# Designing an antibody Fv against an acyl carrier protein

The target is an acyl carrier protein from Allokutzneria: MADTQSVTDGVLDILEDVLEIPRADLEAHPTLRDHENWDSMGALEILSQVESRFGVQLDLREFNAAKTVDELSAAVSAGID

The starting Fv, numbered sequentially along VH and along VL: VH: DVQLQESGPSLVKPSQTLSLTCSVTGDSSTSGRWSWIRKFPGNRLEYMGYVKRTGKKNYNPSLKSRISITRDTSKNQYYLDLNSVTTEDTATYYCANNYEGYWGQGTLVTVSA VL: DIVLTQSPATLSVTPGNSVSLSCRASQSVRVFLHWYQQKSHESPRLLIKATSQPVSGIPSRFSGSGSGTDFTLSINSVETEDFGMYFCQQFQPNQYTFGGGTKLEIK

All structures and binding effects here are computed estimates and would need confirming by experiment.

## 1. VH Gly32Arg/Tyr99His

VH Gly32 makes a backbone hydrogen bond to target Glu20, and VH Tyr99 lies against target Val18 and Glu45. The pair of changes is predicted to strengthen binding and is carried forward. The arginine forms a salt bridge with target Asp39 and hydrogen-bonds to the backbone of Val18 and Asn37, while the histidine meets Met41 and Glu45. A long, positive side chain plausibly suits this acidic patch, though either change could contribute.

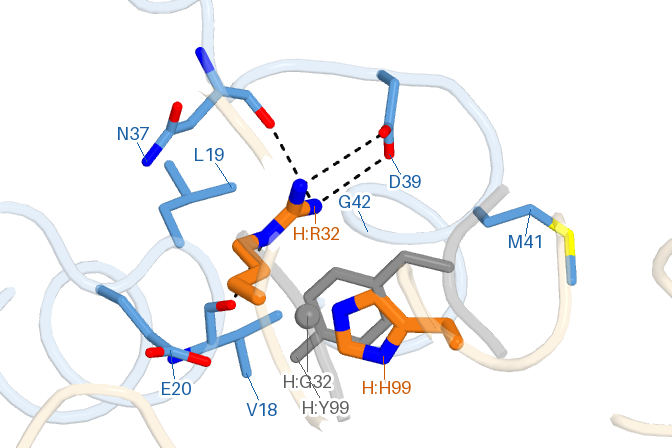
VH Gly32Arg/Tyr99His near target Val18, Asn37, Asp39 and Met41, with the old side chains in gray laid onto the new pose, the new ones in orange and the target in blue. These views use one predicted model apiece and draw its polar contacts as dashes; only those that persist from model to model count as bonds in the text.

## 2. VH Arg32Leu/Arg33Ser/Lys52Leu

VH Arg32, Arg33 and Lys52 pair with target Asp39, Glu45 and Asp17, respectively. The result is a large predicted loss. The leucines still touch the target and the serine keeps a backbone hydrogen bond to Glu20, but all three salt bridges vanish, probably leaving the acidic surface poorly matched.

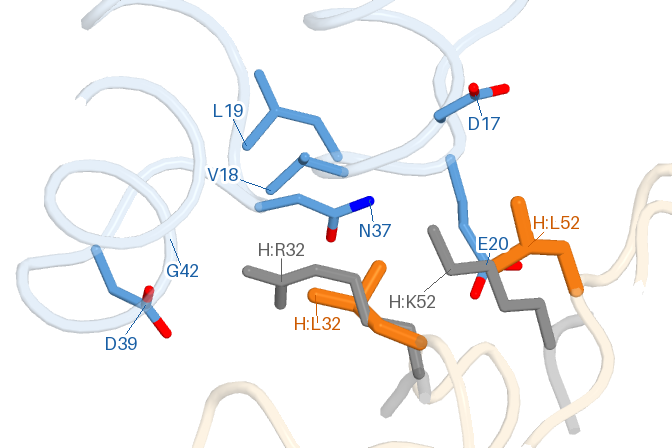
VH Arg32Leu/Lys52Leu beside target Asp17, Glu20, Asn37 and Asp39.

## 3. VL Ala50Glu/Phe91Pro/Tyr96Gly

VL Ala50 and Phe91 rest against target Leu44, Phe91 also contacts Ser48, and VL Tyr96 hydrogen-bonds to Glu45. This variant is expected to be a much weaker binder. It cannot be placed reliably on the target, so its contacts are unknown. Removing two rings and putting a charge beside a leucine may be too disruptive.

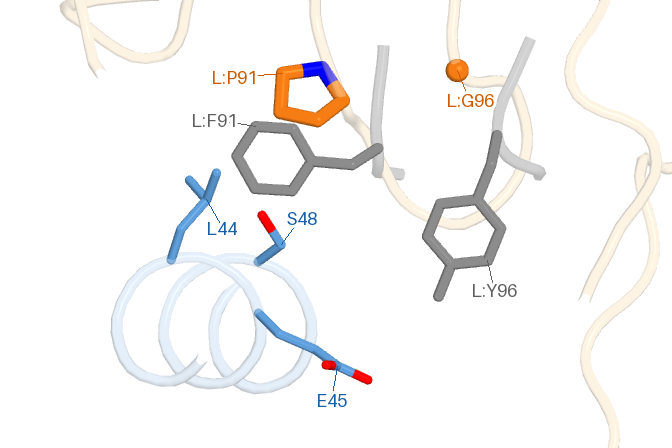
VL Phe91Pro/Tyr96Gly with target Leu44, Glu45 and Ser48.

## 4. VH Lys52Asp/Gly101Gln and VL Gln92Phe

VH Lys52 pairs with target Asp17, VH Gly101 has no stable contact, and VL Gln92 only grazes Ser48. Predicted binding is improved, making this the best design so far. The glutamine at VH 101 reaches target Met41, and the phenylalanine covers Ser48, Glu51 and Ser52. The aspartate sits near the like charge of Glu20, so the added packing may be outweighing an unfavorable change.

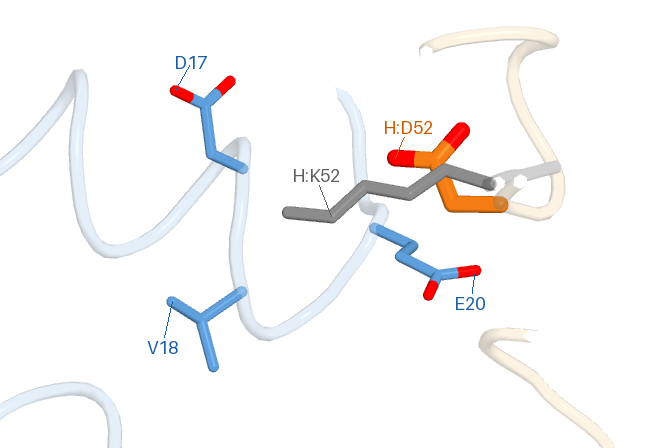
VH Lys52Asp near target Asp17, Val18 and Glu20.

## 5. VH Thr30His/Arg53Phe/Asn98Lys

VH Thr30 has no steady partner, Arg53 forms a salt bridge with target Glu20, and Asn98 brushes Asp39. Together the changes are predicted to weaken binding sharply. The histidine gains a backbone hydrogen bond to target Asn37, but the lysine hardly engages Asp39. The phenylalanine leans on Glu20 and Ile21 without offering a countercharge, a likely cost.

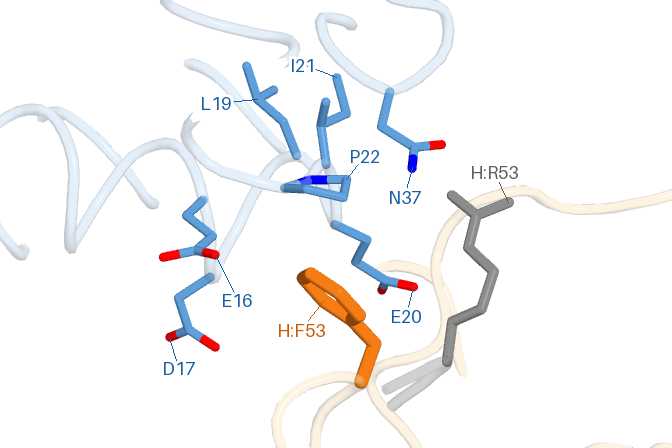
VH Arg53Phe beside target Glu20 and Ile21.

## 6. VH Arg32Thr/Arg33Ala

These VH arginines pair with target Asp39 and Glu45. The variant is a far poorer predicted binder. The threonine still touches Glu20 and Asn37, and the alanine keeps the backbone bond to Glu20, but both salt bridges go. As in variant 2, short neutral side chains seem inadequate for this pair.

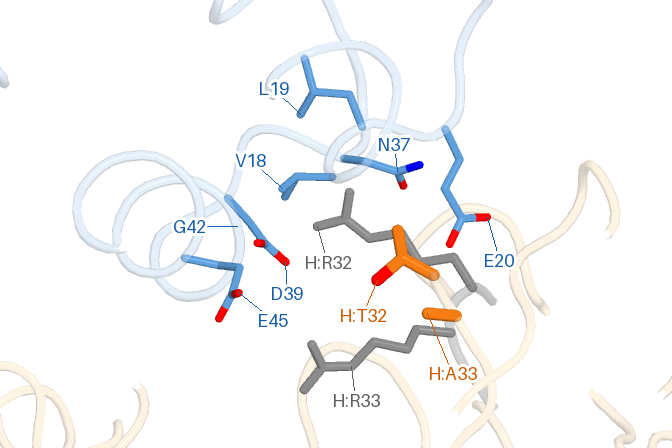
VH Arg32Thr/Arg33Ala with target Glu20, Asn37, Asp39 and Glu45.

## 7. VL Arg30Glu/Phe32Asn/Phe91Met

VL Arg30 pairs with target Glu51, while VL Phe32 and Phe91 together cover Leu44, Leu47 and Ser48. Predicted binding is greatly reduced, and no dependable bound structure emerges. Charge reversal near Glu51 and the loss of two rings over the target helix are both plausible causes.

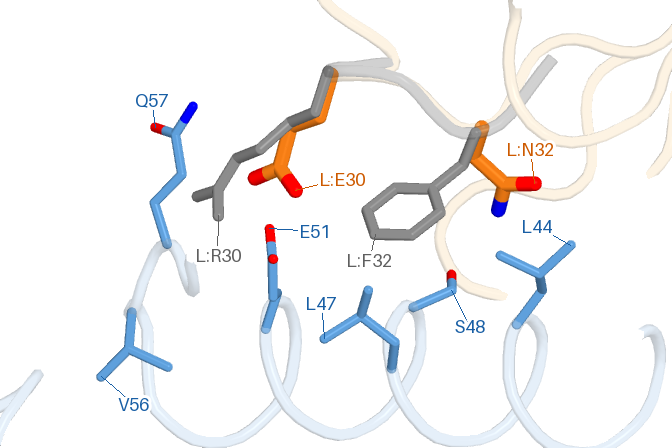
VL Arg30Glu/Phe32Asn laid onto the earlier design's pose, near target Leu47, Ser48 and Glu51.

## 8. VH Asp52Thr and VL Phe91Met/Phe92Tyr

VH Asp52 sits against target Glu20, VL Phe91 against Leu44 and Ser48, and VL Phe92 against Ser48, Glu51 and Ser52. The combination gives a predicted loss. The threonine removes the like-charge approach, but the methionine gives up packing against Ser48 and the tyrosine touches only Glu51. Thinner coverage of the helix may be responsible.

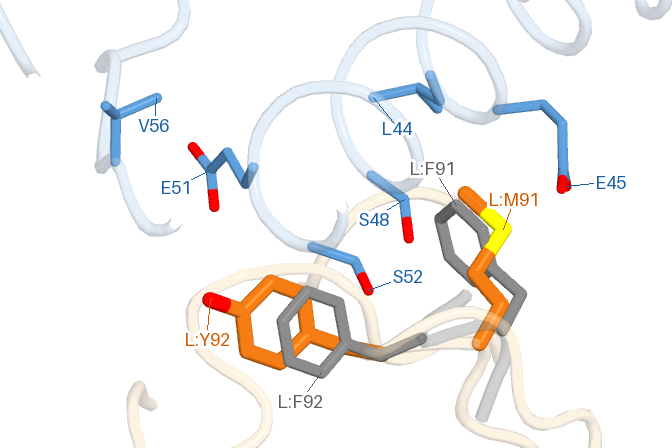
VL Phe91Met/Phe92Tyr along target Leu44, Ser48, Glu51 and Ser52.

## 9. VH Arg53His/His99Asn

VH Arg53 pairs with target Glu20, and VH His99 contacts Met41 and Glu45. A weaker binder is expected. The new histidine hydrogen-bonds to Glu20 without forming a salt bridge, and the asparagine only skims the target. Hydrogen bonds may not fully replace the charge pair, though the changes cannot be separated here.

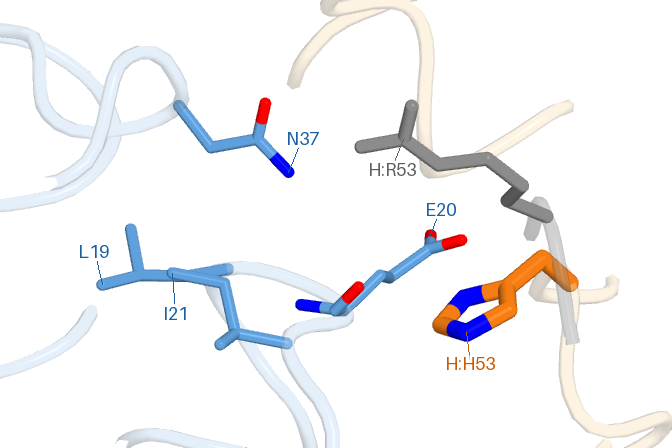
VH Arg53His beside target Glu20.

## 10. VL Phe91Tyr/Phe92Leu

These VL rings span target Leu44, Ser48, Glu51 and Ser52. Replacing them is predicted to weaken binding greatly. The tyrosine preserves the contacts at 91, whereas the leucine scarcely reaches Ser48. Lost packing at 92 is the visible explanation, although the extra hydroxyl at 91 could also cost something.

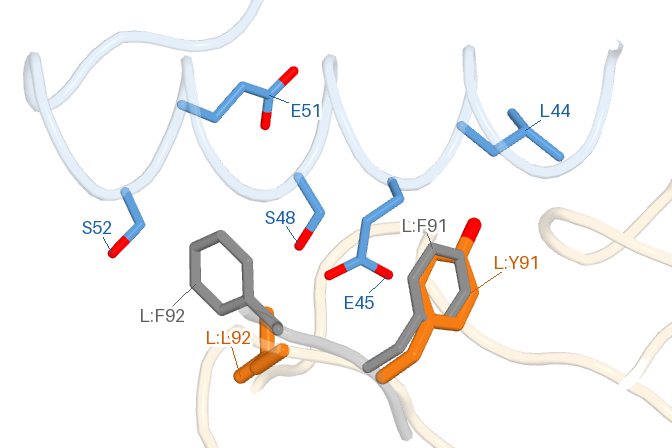
VL Phe91Tyr/Phe92Leu with target Leu44, Ser48, Glu51 and Ser52.

## 11. VH His99Tyr and VL Phe32Tyr

VH His99 touches target Met41 and Glu45, and VL Phe32 touches Leu47, Ser48 and Glu51. Predicted binding is essentially unchanged, so neither change is kept. Both tyrosines retain those contacts and add hydrogen bonds, from VH to the Val18 backbone and from VL to Glu51. VH Gln101 loses target Met41, perhaps offsetting them.

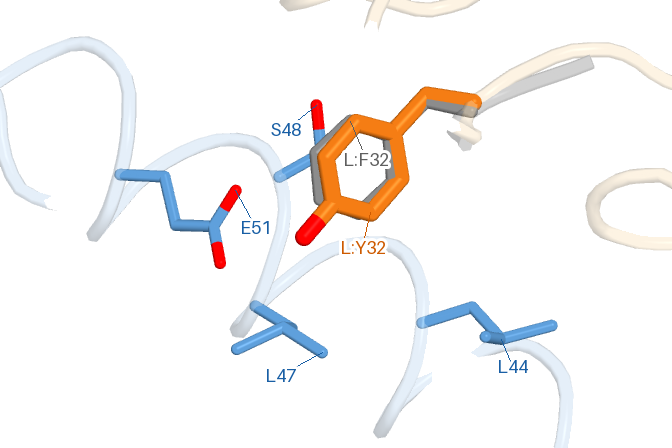
VL Phe32Tyr against target Leu47, Ser48 and Glu51.

## 12. VH His99Asn and VL Tyr96Thr

Both VH His99 and VL Tyr96 contact target Glu45, the tyrosine through a hydrogen bond. There is no clear predicted gain or loss, and the best design so far stands. The asparagine keeps only Met41, and the threonine has no stable contact. The lost contacts may be dispensable, or offset by a new salt bridge from VH Arg33 to target Asp17.

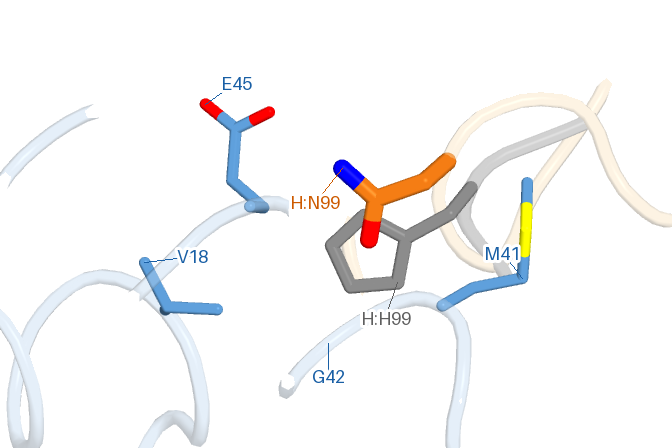
VH His99Asn near target Met41 and Glu45.

## 13. VH Arg32Ser and VL Phe91Leu

VH Arg32 engages target Glu20, Asn37 and Asp39, while VL Phe91 lies over Leu44 and Ser48. A much poorer predicted binder results. The serine merely grazes Glu20, and the leucine trades its packing partners for Glu45, keeping the backbone bond to Ser48. Both side chains are probably too small for their sites.

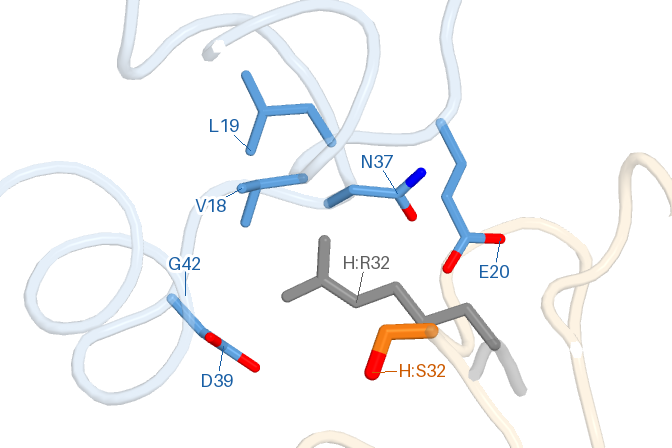
VH Arg32Ser with target Glu20, Asn37 and Asp39.

## 14. VH Thr30Asp and VL Phe32Tyr/Phe91Ile

VH Thr30 has no steady contact, VL Phe32 covers target Leu47, Ser48 and Glu51, and VL Phe91 covers Leu44 and Ser48. Predicted binding is reduced. The aspartate finds no partner, and the tyrosine again bonds to Glu51. The isoleucine no longer reaches Leu44, a likely penalty, and adding negative charge against an acidic target may be another.

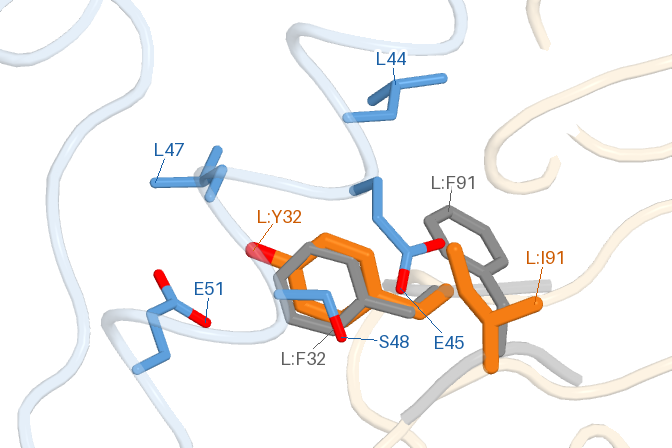
VL Phe32Tyr/Phe91Ile beside target Leu44, Ser48 and Glu51.

## 15. VH Asp52Arg and VL Val55Glu

VH Asp52 lies close to target Glu20, and VL Val55 makes no stable contact. This variant brings a predicted gain and becomes the best design so far. The arginine forms salt bridges with both Asp17 and Glu20 and hydrogen-bonds to the Asp17 backbone. The new glutamate has no steady partner, so turning repulsion into attraction is the likelier explanation, though it is not tested alone.

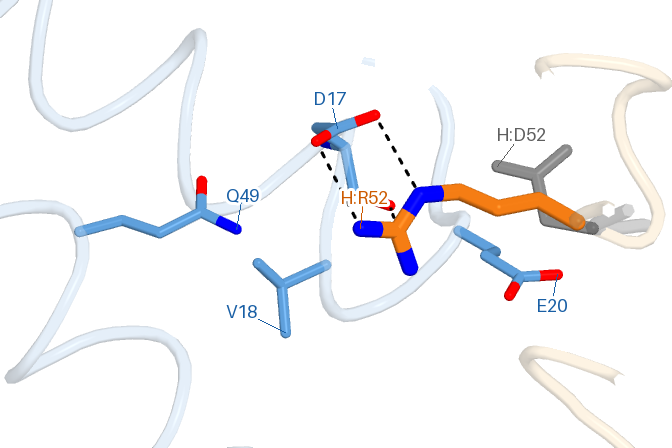
VH Asp52Arg with target Asp17 and Glu20.

## 16. VH Arg32His and VL Phe32Tyr

VH Arg32 touches target Glu20 and Asn37 and pairs with Asp39, while VL Phe32 meets Leu47, Ser48 and Glu51. Predicted binding stays about level, and the changes are not kept. The histidine retains the packing but loses the salt bridge and the hydrogen bond to Asn37, while the tyrosine adds its bond to Glu51. The Asp39 salt bridge therefore seems dispensable in this setting.

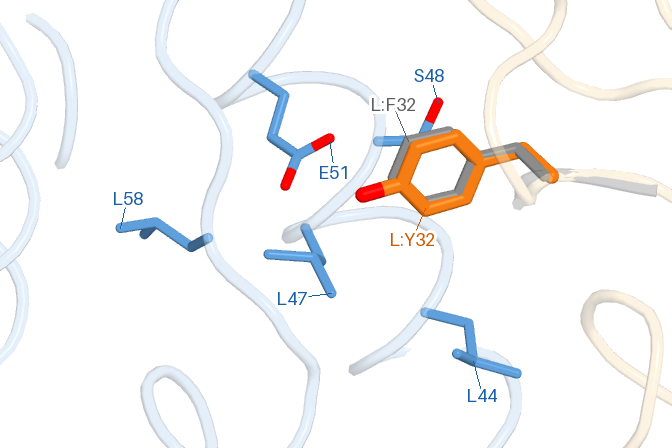
VL Phe32Tyr near target Leu47, Ser48 and Glu51.

## 17. VH Arg32Tyr and VL Phe91Ile

VH Arg32 bonds to target Asn37 and Asp39, and VL Phe91 contacts Leu44 and Ser48. These changes are predicted to weaken binding. The tyrosine keeps the Asn37 bond and replaces the salt bridge with a hydrogen bond to Asp39. The isoleucine again misses Leu44, which, as in variant 14, may account for the loss.

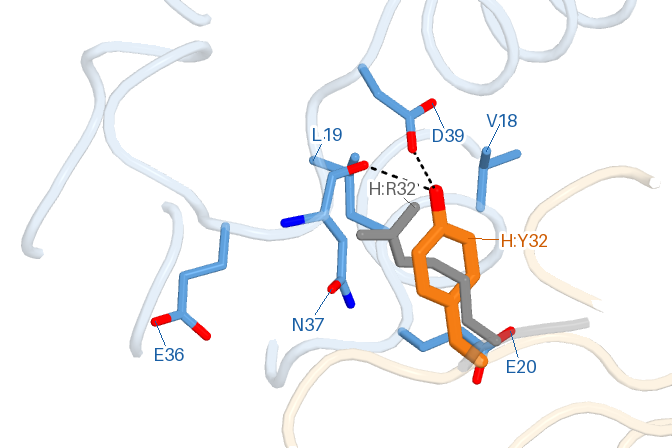
VH Arg32Tyr beside target Glu20, Asn37 and Asp39.

## The resulting design and what the target wants

The best design overall is variant 15: VH: DVQLQESGPSLVKPSQTLSLTCSVTGDSSTSRRWSWIRKFPGNRLEYMGYVRRTGKKNYNPSLKSRISITRDTSKNQYYLDLNSVTTEDTATYYCANNHEQYWGQGTLVTVSA VL: DIVLTQSPATLSVTPGNSVSLSCRASQSVRVFLHWYQQKSHESPRLLIKATSQPESGIPSRFSGSGSGTDFTLSINSVETEDFGMYFCQQFFPNQYTFGGGTKLEIK

It carries VH Gly32Arg/Lys52Arg/Tyr99His/Gly101Gln and VL Val55Glu/Gln92Phe. It is a far better predicted binder than the start, with a confidently modelled interface.

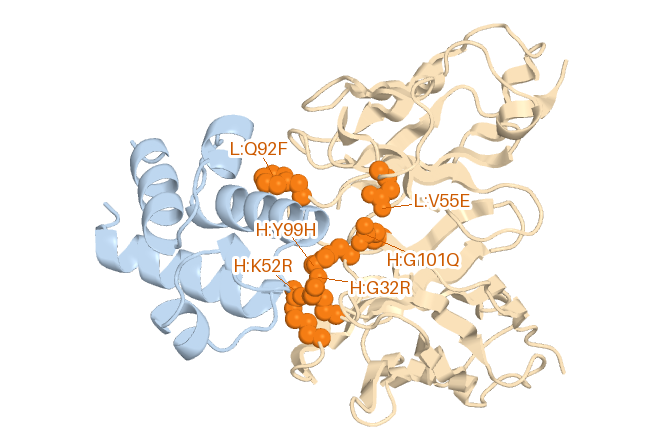
The final complex, with the target in pale blue, the binder in pale orange and side chains that differ from the start as orange spheres.

The predictions favor long, positive VH side chains facing the target's acids: Arg32 at Asp39, Arg33 at Glu45, Arg52 at Asp17 and Glu20, Arg53 at Glu20, and the unvaried Lys56 at Asp17. Histidine can serve at VH 32, at least alongside VL Tyr32.

Over the target helix from Leu44 to Ser52, they favor aromatic VL residues, with phenylalanine at 91 and 92 and phenylalanine or tyrosine at 32, flanked by VL Arg30 at target Glu51. Target Met41 is enclosed by VH His99 and Gln101 and VL His34, Leu46 and Lys49. VH 99 and VL 96 appear more forgiving.

The changes to avoid are stripping positive charge from several VH positions, shrinking VH 32, and replacing VL Phe91 or Phe92. Each accompanies a predicted loss whenever it is tried, although always in combination with other changes.